# Reshaping an antibody against a Micrococcales helix-two turn-helix protein

The binder covers a patch of helix and adjoining loop, where charged side chains lie among hydrophobic ones. That surface belongs to an integration host factor-like helix-two turn-helix domain-containing protein from Micrococcales. The binder is an antibody Fv with heavy (HC) and light (LC) chains, each numbered sequentially. All complexes and binding outcomes here are computed, not measured.

Target: MSLPALTAEQRQDAARAAVEARLRRAEVKQAVSEGRMSIGEVLAVARTDEAVAKLRVTTLLECLPGIGPVRAGRLVDELGIAPSRRLRGLGVHQSERLARRCAEGVR

Starting design: VH: EVKLVESGGGLVQPGGSLTLSCATSGFTFSGSSMYWVRQTPEKRLEWVAYIFAFIPLSYYSDAVKGRFTISRDNAKNTLFLQMSRLKSEDTAVYYCAREKFMALDYWGQGTSVTVSS VL: DVVMTQTPLSLPVSLGDQASISCRSSQSLVLFNGESLLHWYLQKPGQSPKLLIYKASNRASGVPDRFSGSGSGTDFTLKISRVEAEDLGVYFCSQMLSSHQLTFGGGTKLEIK

The two are predicted to dock like this:
């Protein structure tokens, strides 16, 4: 089964959407690093925003002040979350545990 | 030249509603986070609401939470503040401001809101 | 909540004098990268506030070098090396330590005696 060829307008729209998705992910990461957005708030946005949902859990945790790759890895291991897991792949209970754990202060 | 122009202020009775607009030009509005900040008759500055550039999330001060709604129309380069159940304490000059480097680098001239019977 | 306290409330000066305004926060404003999230604004009579200094010590575009900011943590100072008539107005400090909480000091009125 073949797909129709994309028009020039459709290619332009796809490129714009890709840029916008990248900007949304960058805004979320910056907001977390600056303390302007909590992990719980990011998880809530990820429920309806596909660009945010594609973030890796470890990438998001590394945005927290004082959290490098080693600490982020320990956190996902503690929570039983695979190192490659994206936000969209978190179950309801994993999301709640992640949000609660981060609200309690990560170290 | 960065320009921010507020409008829609006026006299309104307690319990009433009002919508403020902030027309912007001279910068990429769709890429900017924005604030509403108000200045009371006592000249104190208070933040009101904040909206992100790209993600659909907004914050409100406790004084206005549940009564005010910040929104944006990127196609028209316009920021809005919908105010409902207005109280005398909401009497102020309302400014829109652009956020950059976690500071407010450009402010409009303000629009006056008076809540009085 | 972060409380911002400015002193003095009123600062009368003669033209050409040095002026110094203090801002103190109830919590440290220092980020992990060492920067302090303390900003200064000037509101001239009949005008809206304008950004003067951001992140404690950085002058905003177009701000004369007679304005300087200093301090870290909880105590911050704005200095004007030689006051000019155009410097009259109310100076506000502000912080944005929390993602959605922006608070201002009560203001310091700079006036010519």
């Amino acid at each position: 089964m073949s797909l129709p060829a994309l028009t020039a307008e459709q290619r332009q729209d796809a490129a714009r959407a890709a840029v916008e998705a990248r900007l949304r992910r960058a805004e979320v990461k910056q907001a977390v690093s600056e303390g302007r957005m909590s992990i719980g708030e990011v998880l809530a946005v990820a429920r309806t925003d596909e660009a945010v949902a594609k973030l890796r859990v470890t990438t998001l945790l590394e945005c927290l002040p004082g959290i490098g790759p080693v600490r982020a890895g320990r956190l996902v291991d503690e929570l039983g979350i695979a190192p490659s897991r994206r936000l969209r792949g978190l179950g309801v209970h994993q999301s709640e545990r992640l949000a609660r754990r981060c609200a309690e202060g990560v170290r | 030249e960065v320009k921010l122009v507020e409008s829609g202020g006026g006299l309104v009775q307690p319990g009433g509603s009002l919508t403020l607009s902030c027309a912007t030009s001279g910068f990429t509005f769709s890429g900017s986070s924005m604030y509403w900040v108000r200045q009371t008759p006592e000249k104190r500055l208070e933040w009101v609401a904040y909206i992100f550039a790209f993600i659909p999330l907004s914050y409100y001060s406790d004084a206005v939470k549940g009564r005010f709604t910040i929104s944006r129309d990127n196609a028209k380069n316009t920021l809005f503040l919908q105010m409902s159940r207005l109280k005398s304490e909401d009497t102020a000059v309302y400014y829109c401001a652009r956020e950059k480097f976690m500071a407010l680098d450009y402010w409009g001239q303000g629009t006056s809101v008076t809540v009085s019977s | 909540d972060v409380v911002m306290t400015q002193t003095p409330l009123s600062l009368p000066v003669s033209l050409g004098d040095q002026a110094s305004i203090s801002c103190r926060s109830s919590q440290s404003l220092v980020l992990f990268n060492g920067e302090s999230l303390l900003h200064w604004y000037l509101q001239k009579p009949g005008q809206s506030p304008k950004l003067l200094i951001y992140k404690a010590s950085n002058r905003a575009s177009g701000v004369p070098d007679r304005f300087s900011g200093s301090g870290s943590g909880t105590d911050f100072t704005l200095k004007i090396s030689r006051v000019e008539a155009e410097d009259l107005g109310v100076y506000f400090c502000s912080q944005m330590l929390s993602s959605h909480q922006l608070t201002f000091g009560g203001g310091t009125k700079l006036e010519i005696k």

Antibody residues carry HC or LC; all others are the target's. Each mutant is built on and compared with the incumbent, the best design so far.

## LC S99D

LC S99, in CDR-L3, hydrogen-bonds to the backbone of G35 and R36 and rests against R36. How does aspartate here look for binding?

Result: Poor; predicted binding deteriorates. No reliable complex emerges. Despite the nearby arginine, aspartate may be unsuitable because it cannot donate serine's side-chain hydrogen bond.

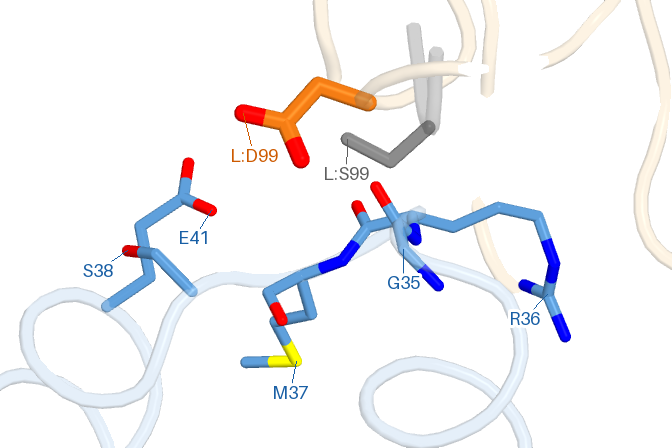
LC S99D near G35, R36 and E41, with the old side chain gray, the new one orange and target residues blue. Dashes in these pictures mark polar contacts in a single prediction; the text counts only contacts that most of the models share.

## LC F32I and LC S99N

LC F32, in CDR-L1, lies against P65 and G66, while LC S99 holds the G35–R36 loop. Is this mutant worth pursuing?

Result: No, it is predicted to bind worse. Its placement is uncertain. Losing a flat ring against proline or crowding the loop could each be responsible.

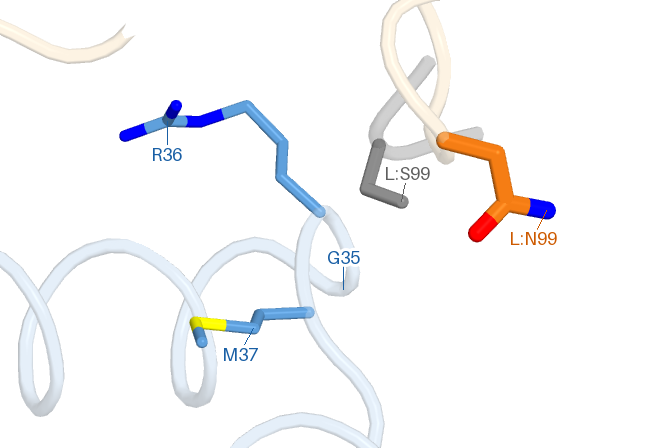
LC S99N beside G35, R36 and M37.

## HC Y50K and LC S99T

HC Y50, in CDR-H2, hydrogen-bonds to R36, as does LC S99. Should I expect these replacements to leave binding intact, or change it?

Result: Change it for the worse, the prediction says. The pose is unresolved. Lysine might repel R36, and threonine's extra methyl might not fit.

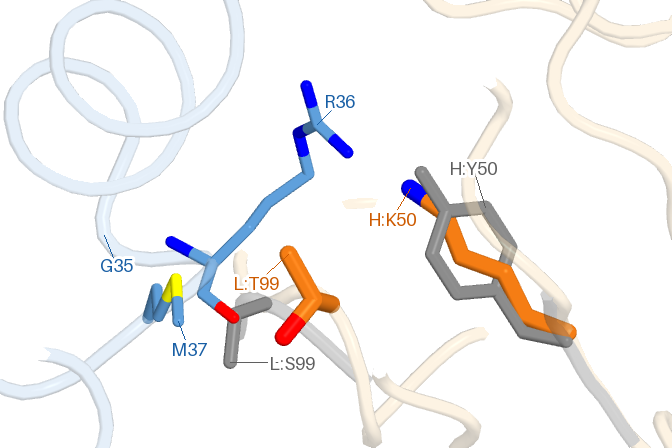
LC S99T and HC Y50K near G35, R36 and M37, laid onto the earlier pose.

## HC Y59W and LC S98R

HC Y59 hydrogen-bonds to the R36 backbone and to E41, which it also leans on. LC S98 grazes G35. Claim: this mutant beats the incumbent. Agree or disagree?

Result: Disagree; modelled binding is worse. No dependable arrangement appears. Tryptophan lacks tyrosine's hydroxyl and arginine adds charge near R36, but their effects cannot be separated.

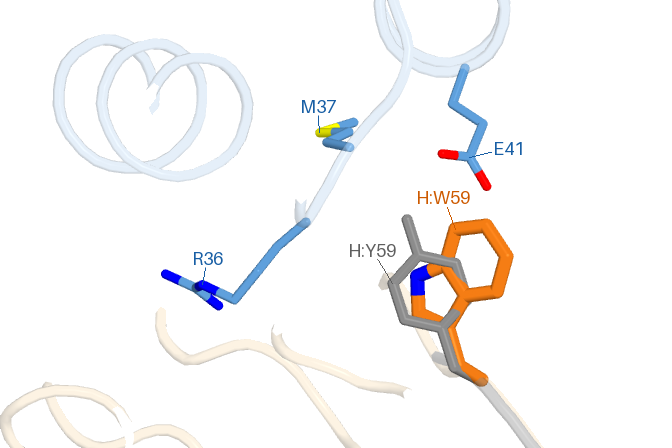
HC Y59W near R36, M37 and E41, laid onto the earlier pose.

## HC L57F

HC L57, in CDR-H2, rests on M37. Does phenylalanine strengthen, weaken or preserve binding?

Result: Strengthens, by this prediction, and the mutant becomes the incumbent. The ring keeps M37 and reaches E41 and V45, while HC E99 gains a salt bridge to R36. Broader coverage and that bridge may both contribute.

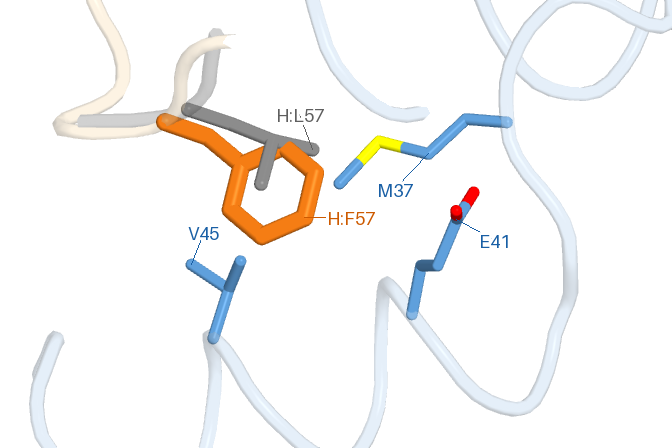
HC L57F with M37, E41 and V45.

## HC I55L and HC P56T

HC I55 nestles against R24, V28 and M37, and its backbone hydrogen-bonds to E27. HC P56 brushes D49. What verdict would you give this pair?

Result: Unfavourable; computed binding falls sharply. The complex is poorly defined. Changing isoleucine's branching or removing proline's constraint may disturb CDR-H2.

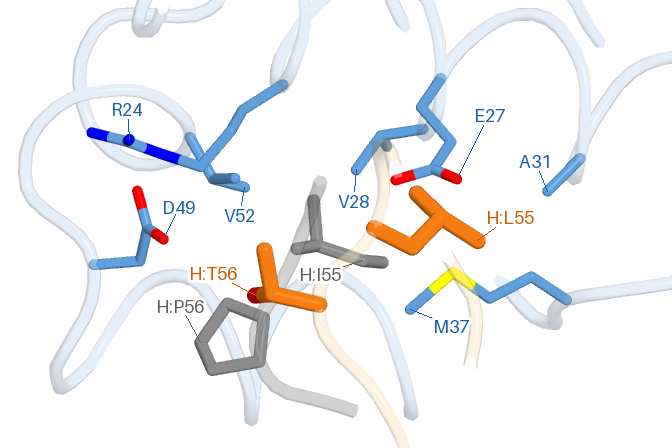
HC I55L and HC P56T near R24, E27, V28, M37 and D49, laid onto the earlier pose.

## HC F52L

HC F52, in CDR-H2, sits against E27 and A31. How does leucine look here?

Result: Poor; binding is predicted to decline. Leucine keeps E27 but trades A31 for M37. HC Y50 gains a bond to the R36 backbone, and LC H100 engages R36 and E41. However, HC Y59 loses its hydrogen bonds and HC E99 its salt bridge, which may outweigh those gains.

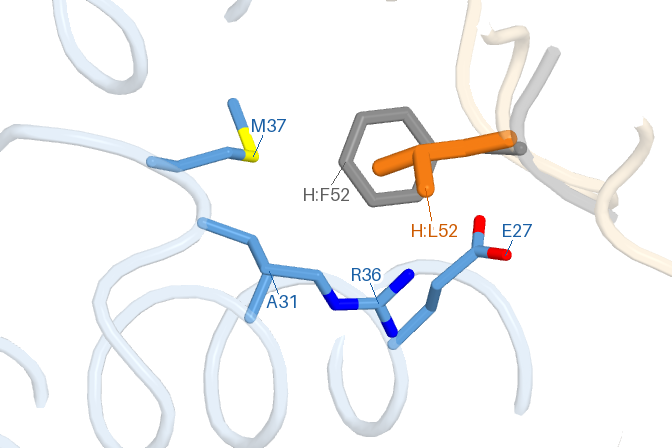
HC F52L with E27, A31, R36 and M37.

## HC F54R

HC F54 covers L23, R24 and E27, with a backbone hydrogen bond to E27. Is the arginine mutant worth pursuing?

Result: Not for binding, which is predicted to stay about level. Arginine forms a salt bridge with E20, retains L23 and R24, and bonds through its backbone to R24 and E27. HC F52 also reaches M37. Lost packing against E27 may offset these additions.

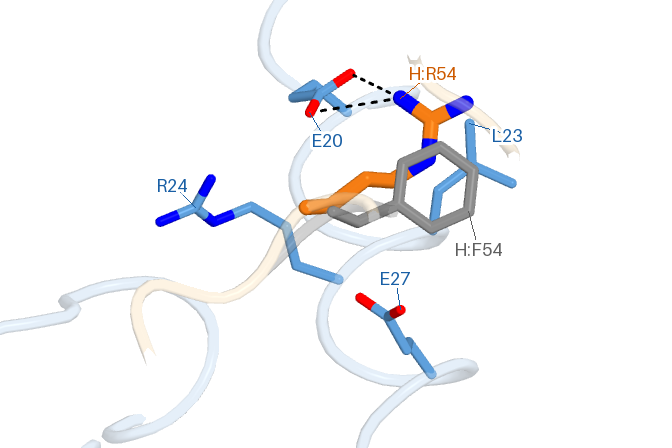
HC F54R with E20, L23, R24 and E27.

## LC S99F

In the incumbent, LC S99 simply rests against R36. Should I expect phenylalanine to leave binding intact, or change it?

Result: Change it, with a large predicted loss. No trustworthy pose is found. Together with aspartate's decline, this suggests little room beside the target loop.

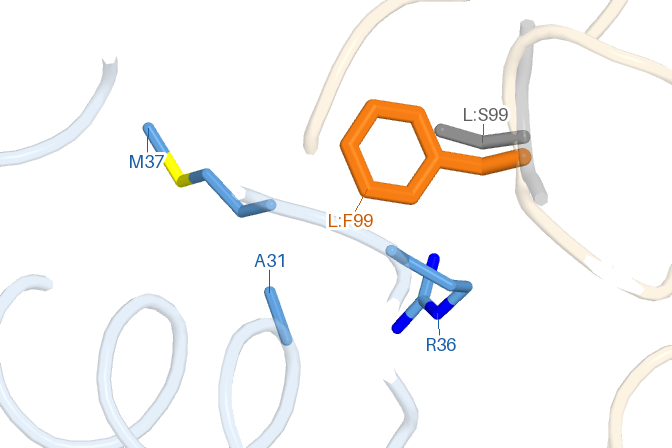
LC S99F near A31, R36 and M37, laid onto the earlier pose.

## LC S99G and LC H100K

LC S99 leans on R36, which neighbouring LC H100 only skims. Claim: this mutant is the better binder. Agree or disagree?

Result: Agree, it is predicted to bind better and takes over as incumbent. Lysine forms a salt bridge with E41, glycine lightly meets G35 and R36, and HC F52 extends to R36 and M37. Charge pairing and relieved crowding are both plausible causes.

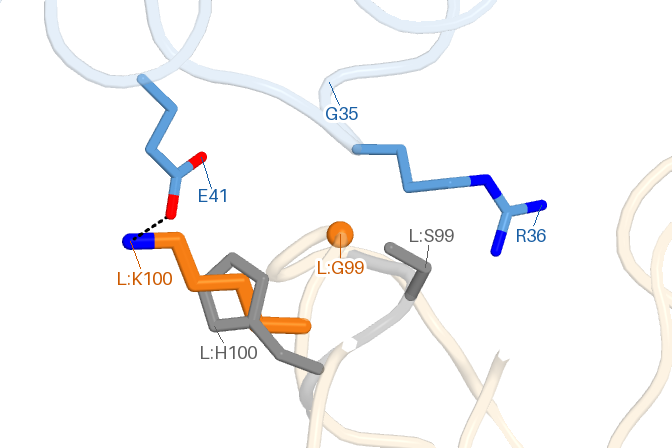
LC S99G and LC H100K with G35, R36 and E41, the old binder laid onto the new pose.

## HC F57T

HC F57 spans M37, E41 and V45. What is your best estimate: does threonine strengthen, weaken or preserve binding?

Result: Preserves it, roughly, by this prediction; the incumbent stays. Threonine makes only glancing contact with V45. The contacts do not explain why the ring, helpful earlier, is dispensable now.

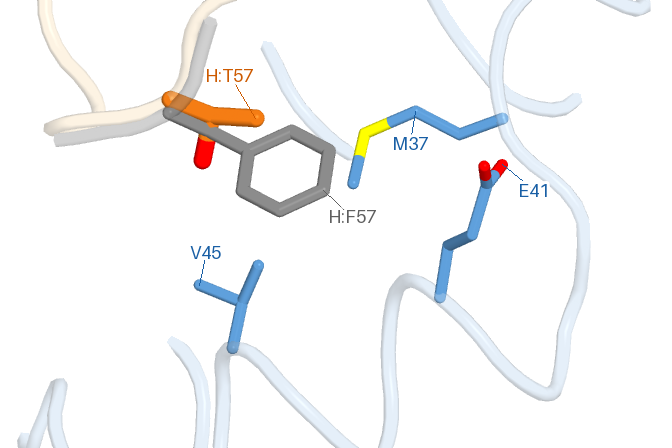
HC F57T with M37, E41 and V45.

## HC I55V and LC G99E

HC I55 contacts R24, E27, V28 and M37, while LC G99 just reaches G35 and R36. What verdict would you give this mutant?

Result: Unfavourable; predicted binding drops steeply. Its position on the target is unclear. Valine may underfill the hydrophobic patch, and glutamate may crowd the loop.

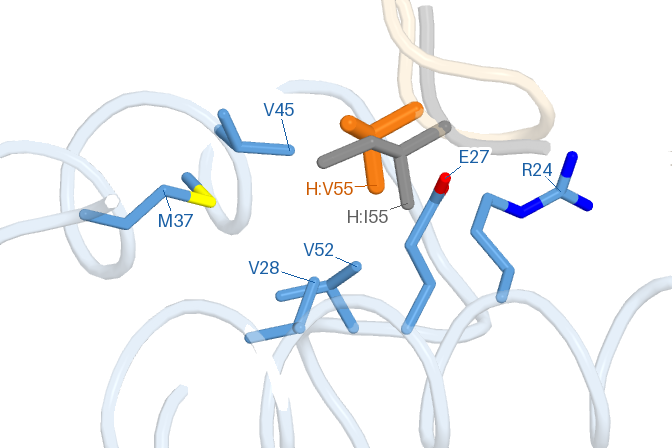
HC I55V near R24, E27, V28 and M37.

## HC F52L and HC M102R

HC F52 now touches E27, A31, R36 and M37. HC M102, in CDR-H3, lies against E34. How does this combination look?

Result: Promising; modelled binding improves, making this the incumbent. Arginine keeps the E34 packing and adds a salt bridge, though it approaches the like-charged R36. Leucine retains only E27. HC Y50 gains a bond to the R36 backbone, HC Y59 loses its hydrogen bonds, and HC F57 leaves V45. Since HC F52L alone fared worse earlier, the new bridge is a plausible cause, but the background differs too.

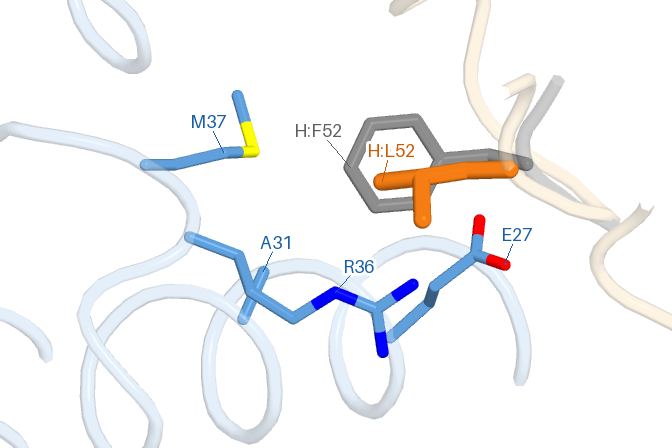
HC F52L with E27, A31, R36 and M37.

## HC Y35K and LC S98H

HC Y35, in CDR-H1, grazes R36, and LC S98 grazes G35. Is this pair worth pursuing?

Result: No, it is predicted to bind far worse. Lysine finds no stable target contact, and histidine only brushes E34. Contacts explain little here; lysine may disturb the antibody's own packing or repel R36.

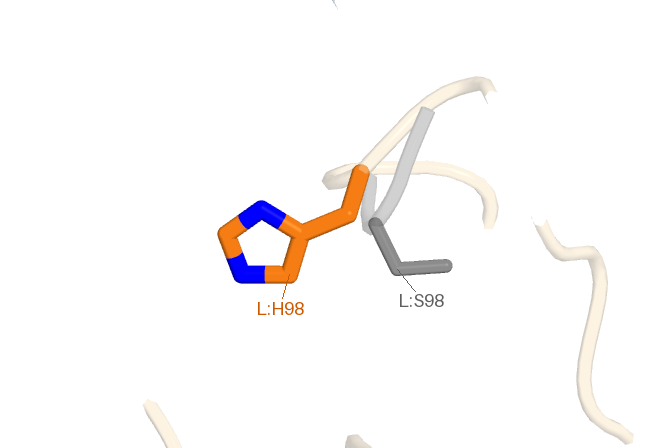
LC S98H, with no target residue close enough to draw.

## LC F32Y

LC F32 rests on P65. Should I expect tyrosine to leave binding intact, or change it?

Result: Leave it essentially intact, as modelled, so the incumbent remains. The ring still meets P65, and the hydroxyl apparently adds little.

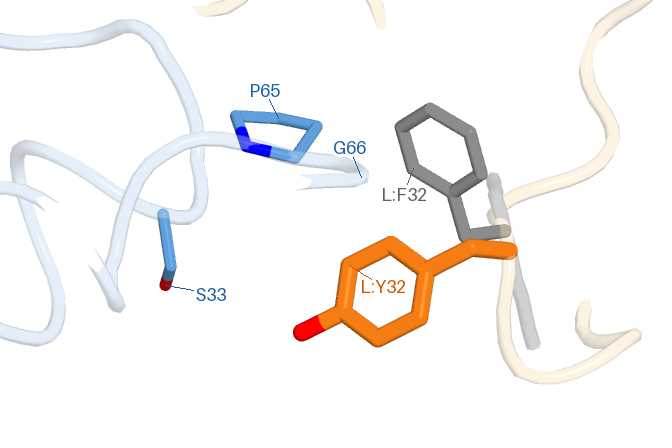
LC F32Y with target S33, P65 and G66.

## HC Y50E, HC R102E and LC L97P

HC Y50 bonds to the R36 backbone, HC R102 pairs with E34, and LC L97 skims E34. Claim: this mutant outdoes the incumbent. Agree or disagree?

Result: Disagree; computed binding is much worse. No convincing complex forms. The charge reversal probably repels E34, although losing tyrosine or constraining CDR-L3 with proline could also hurt.

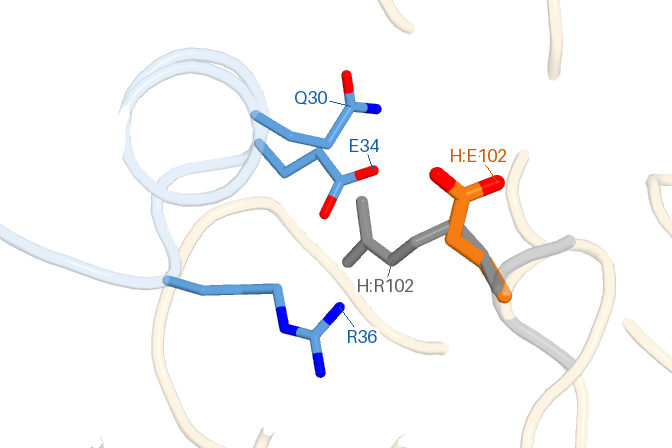
HC R102E near Q30, E34 and R36, laid onto the earlier pose.

## HC A53G, HC F54R and LC L97A

HC A53 bonds through its backbone to E27. HC F54 covers L23, R24 and E27, with backbone bonds to R24 and E27. LC L97 brushes E34. Do these replacements strengthen, weaken or preserve binding?

Result: They strengthen it, by this prediction, and are kept. Glycine retains its bond, alanine has no lasting target contact, and arginine bridges to E20 while keeping phenylalanine's contacts. HC S33 gains a hydrogen bond to R36, HC L52 shifts from E27 to M37, and HC I55 shifts the opposite way. HC F54R alone was neutral earlier, so glycine may help the loop settle, but no replacement can be credited individually.

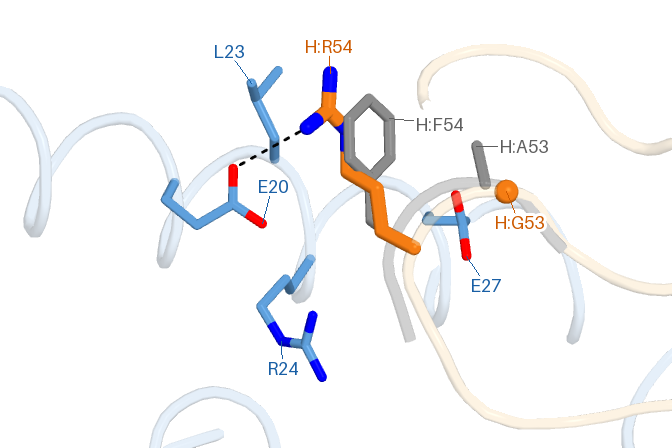
HC F54R and HC A53G with E20, L23, R24 and E27.

## The resulting antibody

This last mutant is the best overall, with a confidently modelled interface and far better predicted binding than the start. It carries HC F52L, A53G, F54R, L57F and M102R, plus LC L97A, S99G and H100K.

Final design: VH: EVKLVESGGGLVQPGGSLTLSCATSGFTFSGSSMYWVRQTPEKRLEWVAYILGRIPFSYYSDAVKGRFTISRDNAKNTLFLQMSRLKSEDTAVYYCAREKFRALDYWGQGTSVTVSS VL: DVVMTQTPLSLPVSLGDQASISCRSSQSLVLFNGESLLHWYLQKPGQSPKLLIYKASNRASGVPDRFSGSGSGTDFTLKISRVEAEDLGVYFCSQMASGKQLTFGGGTKLEIK

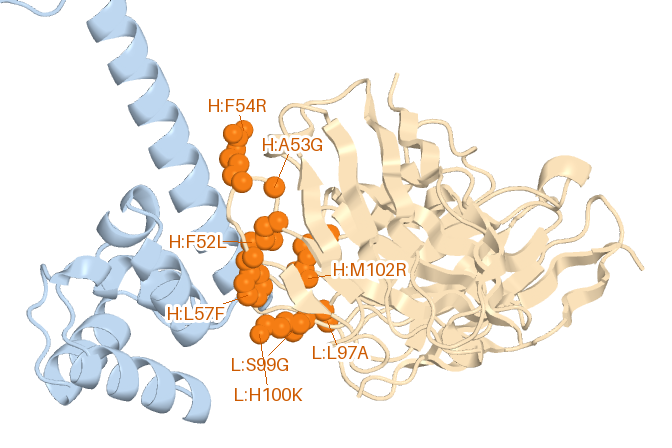
The final complex, with the target pale blue, the binder pale orange and changed side chains as orange spheres.

## What this target wants

The predictions favor positive side chains facing the target's glutamates: HC R54 at E20, HC R102 at E34 and LC K100 at E41. Each was adopted alongside other replacements. Target R36 is met by acidic HC E99 and by hydrogen bonds from HC S33 and HC Y50.

CDR-H2 supplies backbone bonds to E27 and hydrophobic cover, with HC I55 against V28 and V45, and HC L52 and HC F57 against M37. HC 57 also tolerates threonine, and either phenylalanine or tyrosine at LC 32 suits P65.

The predictions favor glycine or serine at LC 99 and disfavor anything larger. They also caution against altering HC I55, putting a charge at HC 35 or HC 50, enlarging LC S98, or facing E34 with an acid, although those changes appear only in combinations.